Mutating a minibinder against a bacterial CHP02436-containing protein

The starting design is a helical minibinder of 76 residues: SVDEALTPEERERRHRRFGRRIYGFVKELLRSAVARGALGDPTLIRVLPAVVKRERLRRPALEGMEKVAREVRAAQ

Its target is a bacterial CHP02436-containing protein, possibly a single domain of it: MNEQEFKDRTKKLALRVIRLVGKLPNNYIAEVIGKQLLRSATSVGANYRAACRGKSTADLIAKLGIVLEEADECLYWMEILIEAELVAAEKLKSLMSETNEIVAMIVASIKTLRTKTKPQPKI

The two are predicted to dock like this:
């Protein structure tokens, strides 16, 4: 997947989370969880854009690690919403699937970048 | 998996950052519940164990939660 596609997917993730948070039950617990989810979801794309401006492969790997952390945290808060019975699991299935794909792509990117930057011993 | 992409040092830093975020969340939630007199709220009782079960919390956070629970019981 190219850089622009990933920028678009991470922005869309944030927008889907914004919509989800706006539909949460009106209670203080959902509000506090929703704030955490909203922060992590919007940070995925924002940190990815920062990673794209990095000057070195080491800097890119470090920043992608932060993007990975934020995407994984989105999954965590969505799991808490389900376990707290604040959102039905079927309502989050598609959003969690997309978030899992984003996580998998970041993992793959980091692994690829580490391979490209390490000297390879000759056999 | 997420851990496969990270070095041991990166995993440790990630764990610490996430732990601090969870600790802050628990504190905010408990403070809000105390302010509302809602420590017996069924949803709160469900959320706190789920959060704790999924992540290690620092001992001060667990002690804080226990203290608040004792205060609520004493007020009954």

Binder helix 1 runs from an acidic patch (target Glu69, Asp72, Glu73), past two aromatic rings (target Tyr76, Trp77), to a hydrophobic patch (target Tyr28, Ile29, Val32, Ile33). Helix 2 lies along target Ile80 to Leu86, and the binder's N-terminal loop reaches target Leu68, Val107 and Arg114. All structures and binding outcomes here are computed, and none has been measured. Each mutant is built on and compared with the working design, initially the starting sequence.

Mutant 1. S1H/V2G/R17Y/F18Y. Binder Val2 touches target Leu68 and Asp72, Arg17 pairs with target Glu69, and Phe18 rests on target Glu73 and Tyr76. With these mutations, predicted affinity falls sharply. Both tyrosines and His1 form hydrogen bonds, but the Arg17 salt bridge is gone and Gly2 hardly reaches the target. The new bonds may not repay the lost charge pairing and packing.

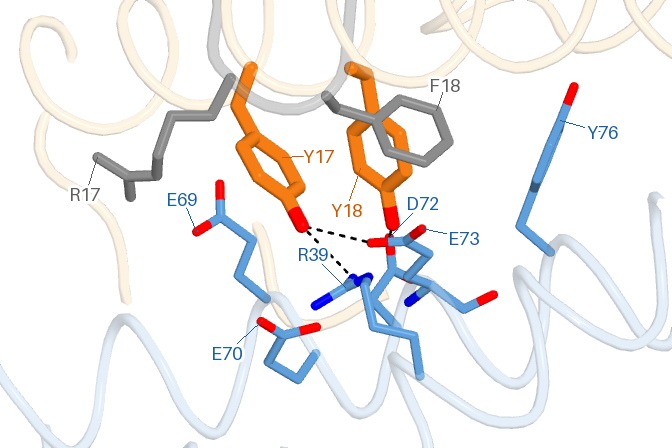
F18Y and R17Y near target Arg39, Glu69, Asp72 and Glu73, with old side chains gray, new ones orange and target residues blue. Here and below, any dashes link polar atoms that lie close in one sampled model; a bond that most other predictions lack is treated as absent in the text.

Mutant 2. S32Q/I45L/E55R. Binder Ser32 touches target Tyr28, Glu55 grazes target Tyr76, and Ile45 has no steady partner. My read of the prediction is a gain in affinity, and this becomes the working design. Gln32 stays on target Tyr28, Leu45 and Arg55 make no lasting contact, and binder Glu28 loses its salt bridge to target Lys35. The contacts do not explain the gain, though swapping an acid for a base may suit this acidic surface.

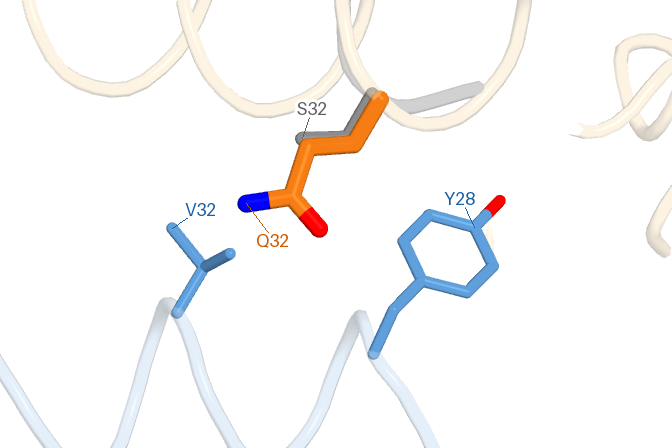
S32Q beside target Tyr28 and Val32.

Mutant 3. R21V/F25Y/R36K/D41P. Binder Arg21 pairs with target Glu73, while Phe25 nestles among target Val32, Ile33, Gln36 and Trp77. In silico, these mutations should lower affinity greatly. The binder adopts a different pose, with Val21 on target Gln36 and Trp77, and Tyr25 on target Ile29 and Ala84. Losing a salt bridge and bringing a hydroxyl into a hydrophobic site could each unsettle the original fit.

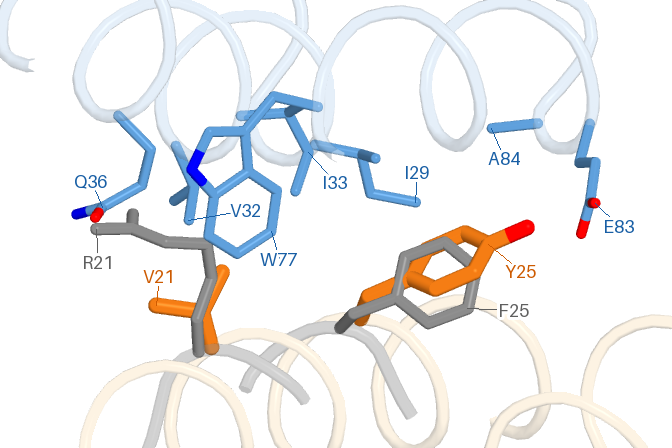
R21V and F25Y near target Ile29, Gln36, Trp77 and Ala84, with the old binder laid onto the new pose.

Mutant 4. R21E/R36M/L44R. Besides Arg21, this replaces binder Arg36, which lies on target Tyr28, and Leu44, which skims target Tyr28 and Ile29. So mutated, the binder is expected to bind far less strongly. No reliable pose emerges, so new contacts cannot be read. Repulsion between Glu21 and target Glu73 is a plausible cause.

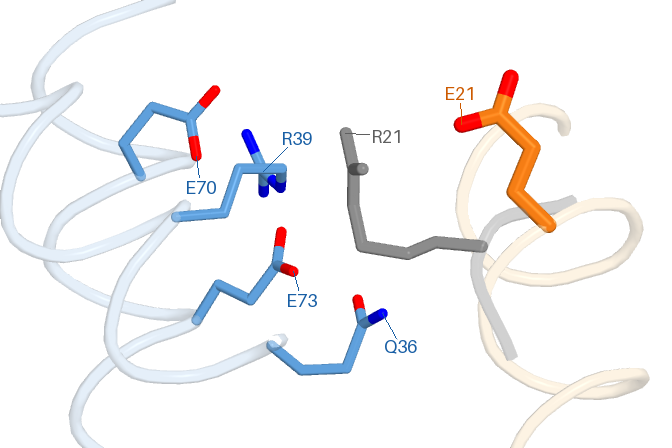
R21E with target Gln36, Arg39, Glu70 and Glu73.

Mutant 5. R14F/P49A/P60Y/K67L. Binder Arg14 touches target Glu69 and pairs with target Asp72; the other three have no steady contact. With these mutations, predicted affinity increases, and this becomes the working design. Phe14 lies against target Gly65 and Glu69. Binder Lys53 gains a salt bridge to target Glu83 and Leu57 meets target Tyr76, while Val51 eases off target Ile80. Removing prolines from helices 2 and 3 may let them settle better, but no mutation can be credited alone.

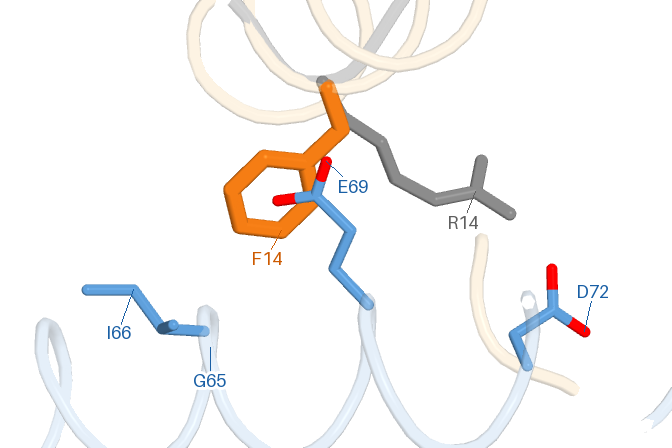
R14F beside target Gly65, Glu69 and Asp72.

Mutant 6. T7I/F14D/F18T/T43V. Binder Phe14 and Phe18 cover the acidic patch, and Thr43 touches target Ile29 and Leu86. I read the prediction as a loss in affinity. Val43 keeps the same partners, but Asp14 faces the like charge of target Glu69. Thr18 hydrogen-bonds to that glutamate and leaves target Glu73 and Tyr76. Repulsion and lost ring packing probably both contribute.

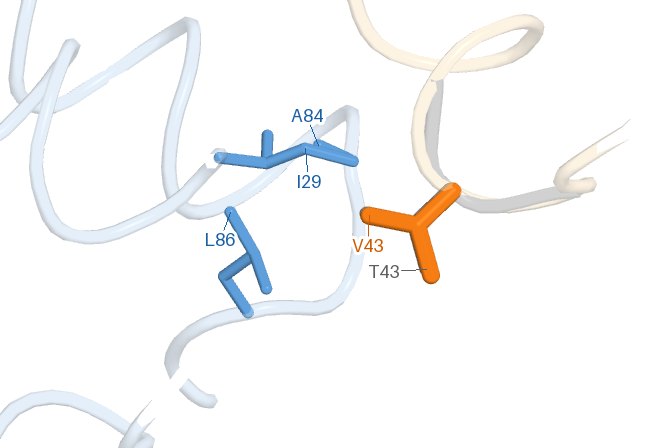
T43V among target Ile29, Ala84 and Leu86.

Mutant 7. A5Y/R21W/L29D. Binder Ala5 fits against target Val107 and Ile110, Arg21 pairs with target Glu73, and Leu29 covers target Tyr28, Ile29 and Val32. In silico, affinity should drop steeply. The binder cannot be placed with confidence. Burying aspartate on a hydrophobic patch is likely costly, and the two large rings may not fit.

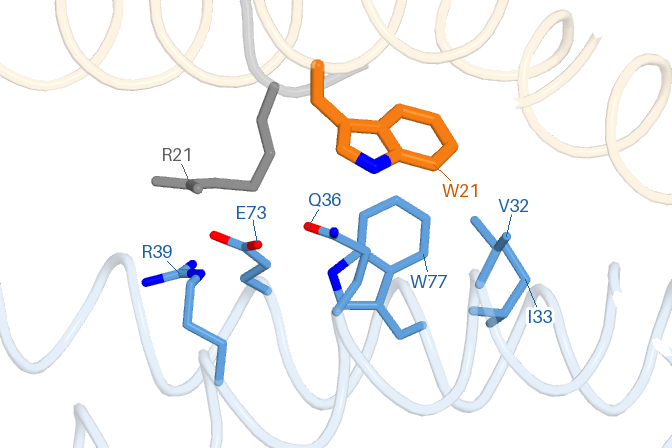
R21W with target Gln36, Arg39, Glu73 and Trp77.

Mutant 8. V2E/R46K/R59K. Binder Val2 touches target Leu68, while Arg46 pairs with target Glu85 and hydrogen-bonds to the backbone of target Ala84. This mutant is expected to bind about as strongly. Lys46 keeps the salt bridge without the backbone bond, suggesting that the bond is dispensable. Glu2 still reaches target Leu68, despite nearing target Asp72.

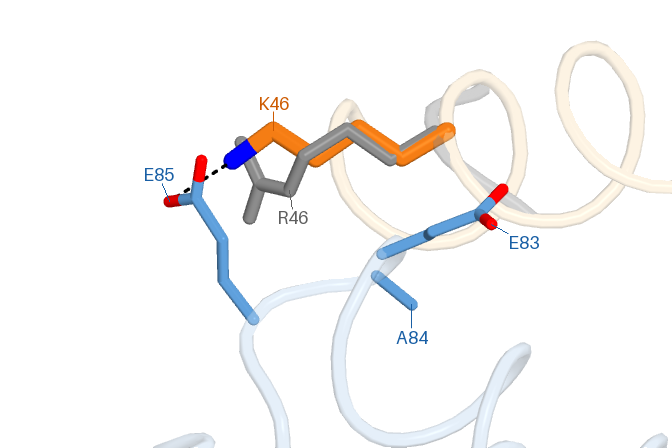
R46K beside target Glu83, Ala84 and Glu85.

Mutant 9. V2L/I22R/Q32V/L44E. Binder Ile22 sits against target Tyr76 and Trp77, while binder Gln32 and Leu44 border the hydrophobic patch. With these mutations, predicted affinity decreases greatly. No dependable pose is found. Placing charges at two nonpolar positions, 22 and 44, is the likeliest explanation.

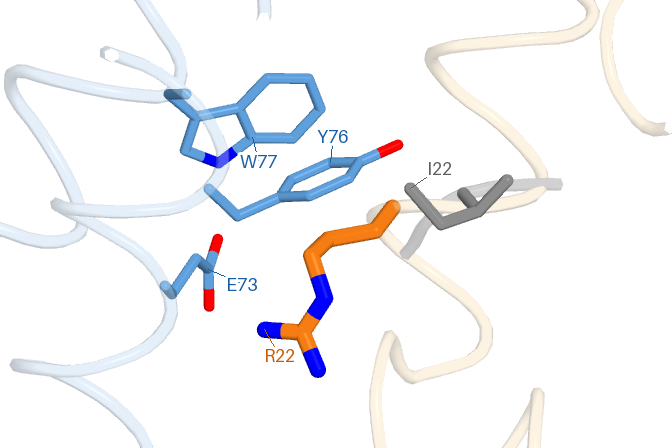
I22R with target Glu73, Tyr76 and Trp77.

Mutant 10. L6E/G19A/Q32L/R36Q. Binder Leu6 touches target Leu68, and binder Gln32 and Arg36 both meet target Tyr28. My read of the model is a loss in affinity. Positions 32 and 36 keep their contact, but Glu6 leaves target Leu68 and sits near target Glu69. Trading hydrophobic contact for repulsion may account for the loss.

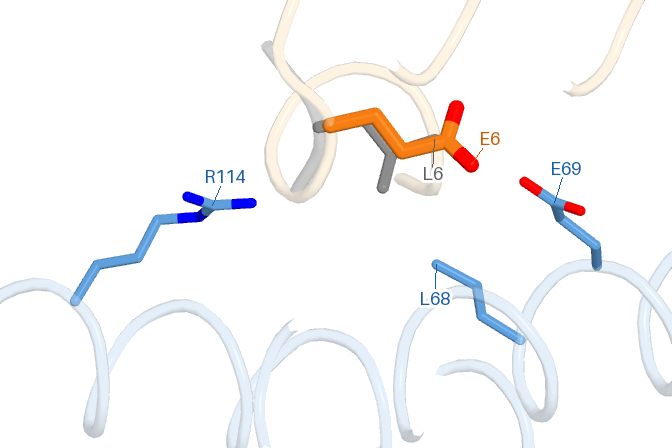
L6E near target Leu68, Glu69 and Arg114.

Mutant 11. F18L/L29V/D41W/A50Y. Binder Phe18 rests on target Glu73 and Tyr76, Leu29 on the hydrophobic patch, and Ala50 on target Glu83. In silico, these mutations should cut affinity sharply. Leu18 and Val29 keep their partners, and Tyr50 adds target Glu79 and Ile80. However, binder Ile22 loses target Trp77 and Arg46 loses target Ala84. The bulky tyrosine may prop the interface open while the smaller side chains fill it less well.

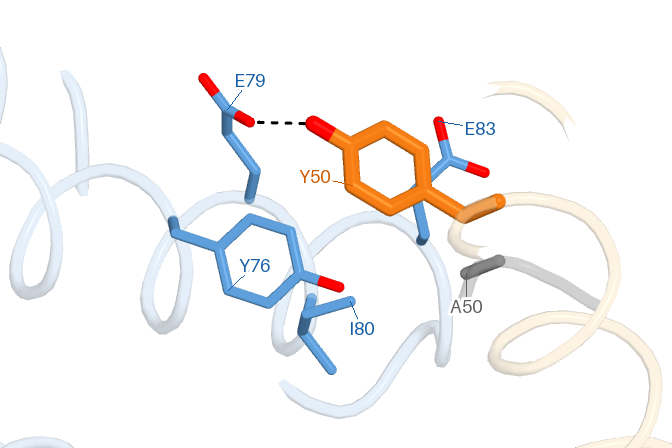
A50Y among target Tyr76, Glu79, Ile80 and Glu83.

Mutant 12. F14R/L45F/R56K. Of the three, only binder Phe14 has steady partners, target Gly65 and Glu69. So mutated, the binder is predicted to bind about as strongly. Arg14 regains its salt bridge to target Asp72. This suggests that the ring was not the main source of mutant 5's gain.

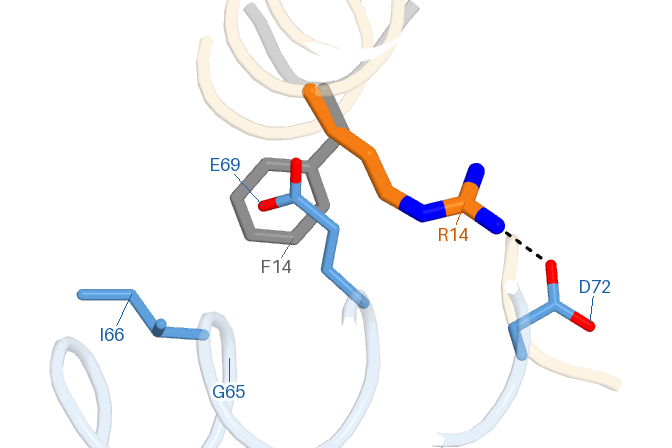
F14R beside target Gly65, Glu69 and Asp72.

Mutant 13. F14Y/F18M/V52L/R56F. The two binder phenylalanines span target Gly65 to Tyr76; binder Val52 and Arg56 lack steady contacts. With these mutations, predicted affinity decreases. Tyr14 hydrogen-bonds to target Asp72, and Met18 keeps the old ring's partners. Binder Arg13 and Arg17 gain salt bridges, although the latter also nears target Arg39. The contacts give no clear cause; flexible methionine may be a poor substitute for a flat ring.

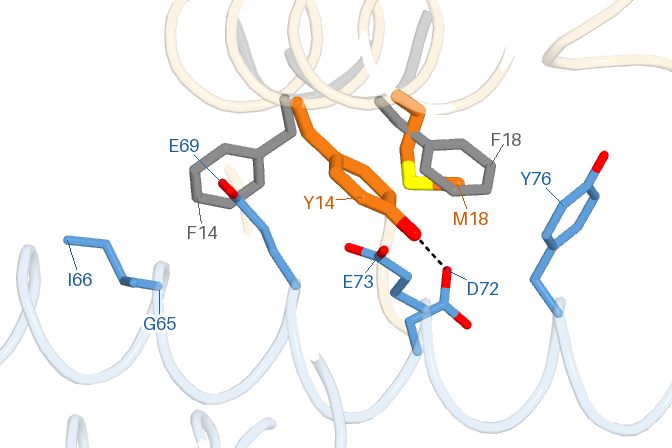
F14Y and F18M along target Glu69, Asp72, Glu73 and Tyr76.

Mutant 14. F14R/R36K/R55P. Binder Phe14 touches target Gly65 and Glu69, Arg36 lies on target Tyr28, and Arg55 has no steady partner. I read the prediction as no real difference. Arg14 again pairs with target Asp72, Lys36 stays on target Tyr28, and Pro55 remains off the interface. The salt bridge seems a fair exchange for the ring's packing.

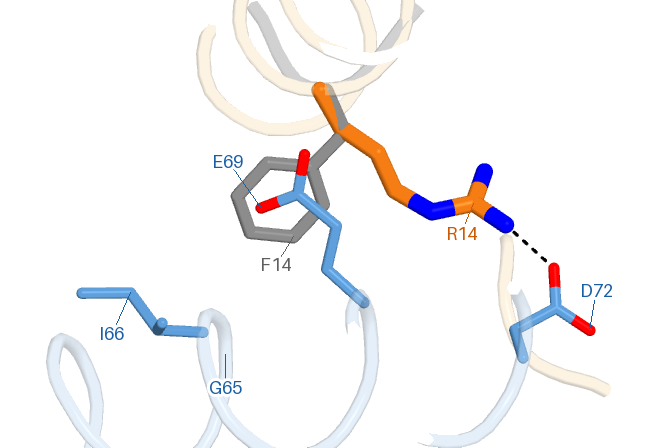
F14R with target Gly65, Ile66, Glu69 and Asp72.

Mutant 15. F14D/L29M/R36Y/V51F. Binder Phe14 touches target Glu69, binder Leu29 and Arg36 meet the hydrophobic patch, and Val51 grazes target Tyr76 and Ile80. In silico, affinity should fall. Phe51 gains packing against target Trp77 and Ile80, but Met29 only brushes the patch and Asp14 again faces target Glu69. Repulsion and looser helix 1 packing probably outweigh the added contact.

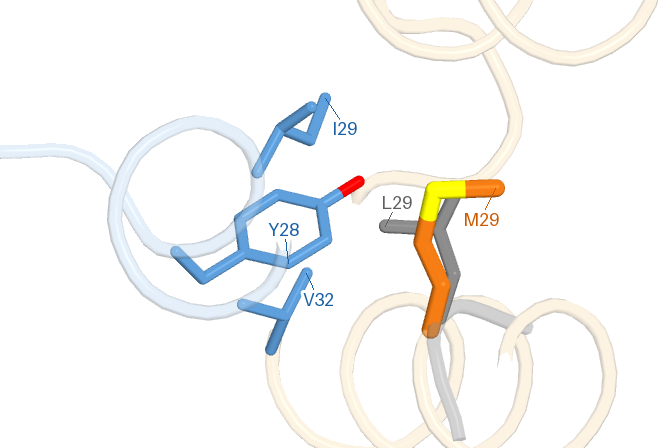
L29M against target Tyr28, Ile29 and Val32.

Mutant 16. F14R/R36Q/R46K. Binder Phe14, Arg36 and Arg46 touch target Glu69, Tyr28 and Glu85, respectively. This mutant is expected to bind about as strongly as the working design. All three contacts persist, and Arg14 pairs with target Asp72. These sites seem to accept more than one long side chain.

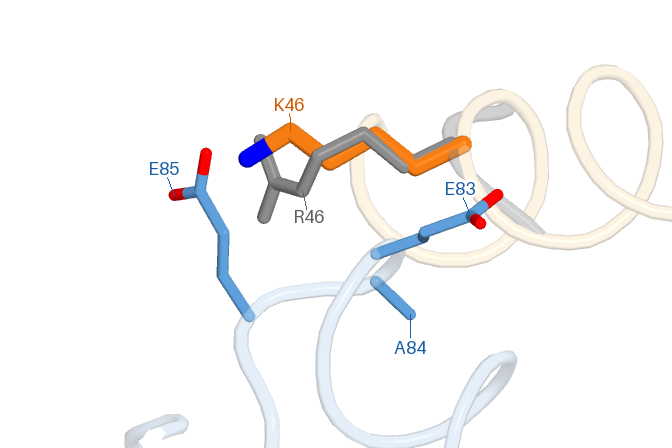
R46K with target Glu83, Ala84 and Glu85.

Mutant 17. F18K/D41V/R46H/V51L. Binder Phe18 rests on target Glu73 and Tyr76, and Arg46 pairs with target Glu85; the other two make glancing contact. With these mutations, predicted affinity drops steeply. Lys18 turns to pair with target Asp72, His46 makes no salt bridge, and binder Ile22 loses target Trp77. A complementary charge at position 18 apparently cannot offset these losses.

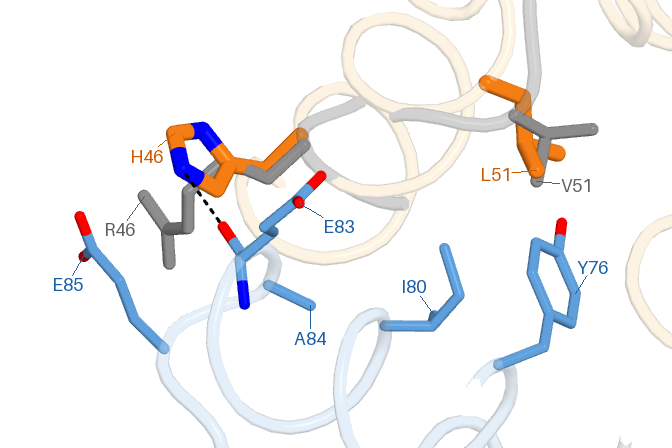
R46H and V51L near target Tyr76, Ile80, Ala84 and Glu85.

Mutant 18. F25I/L44I/V47Y. Binder Phe25 spans target Val32, Ile33 and Trp77, while binder Leu44 and Val47 touch the target only lightly. My read of the model is a loss in affinity. Ile44 meets target Ile29 and Tyr47 meets target Ile33 and Ile80, but Ile25 holds only target Gln36 and Trp77. The added contacts probably fail to replace the reach of the ring.

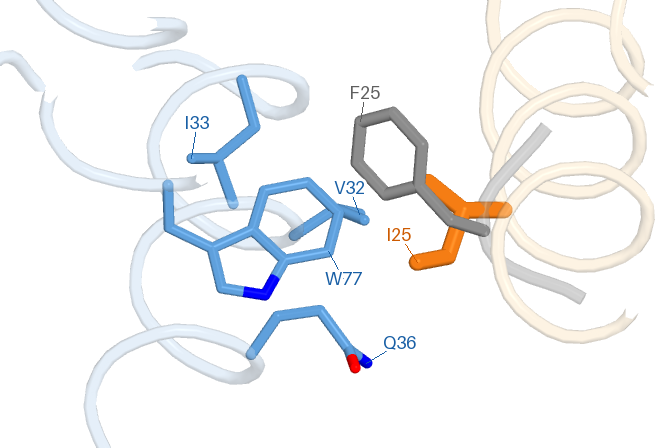
F25I among target Val32, Ile33, Gln36 and Trp77.

The best design is mutant 5, which carries S32Q/I45L/E55R and R14F/P49A/P60Y/K67L. It has a confidently modelled interface and is predicted to bind far more strongly than the starting design.

Its sequence is: SVDEALTPEERERFHRRFGRRIYGFVKELLRQAVARGALGDPTLLRVLAAVVKRRRLRRYALEGMELVAREVRAAQ

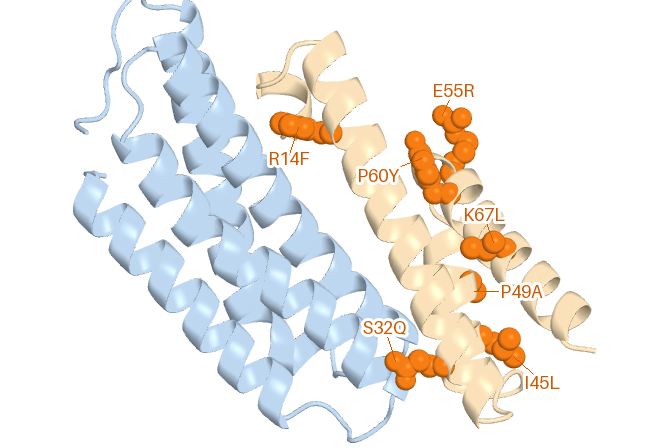
The final complex, with the target pale blue, the binder pale orange and side chains that differ from the start as orange spheres.

Because mutations always come in groups, the preferences at single positions are inferences. The predictions favor a hydrophobic stripe on binder helix 1: Phe18 on target Glu73 and Tyr76, Ile22 on target Tyr76 and Trp77, Phe25 reaching target Val32 and Ile33, and Leu29 on target Tyr28 and Ile29. Around it they favor bases facing acids, with binder Arg17, Arg21, Lys53 and Arg54 meeting target Glu69, Glu73, Glu83 and Glu79, respectively, and arginine or lysine at 46 meeting target Glu85. Binder position 14 takes phenylalanine or arginine, position 36 is tolerant, and positions 49 and 60 may do better without proline. The predictions disfavor acids at binder positions 6, 14 and 21, charges within the stripe, and giving up Phe18, Arg21 or Phe25, even when new contacts appear in exchange.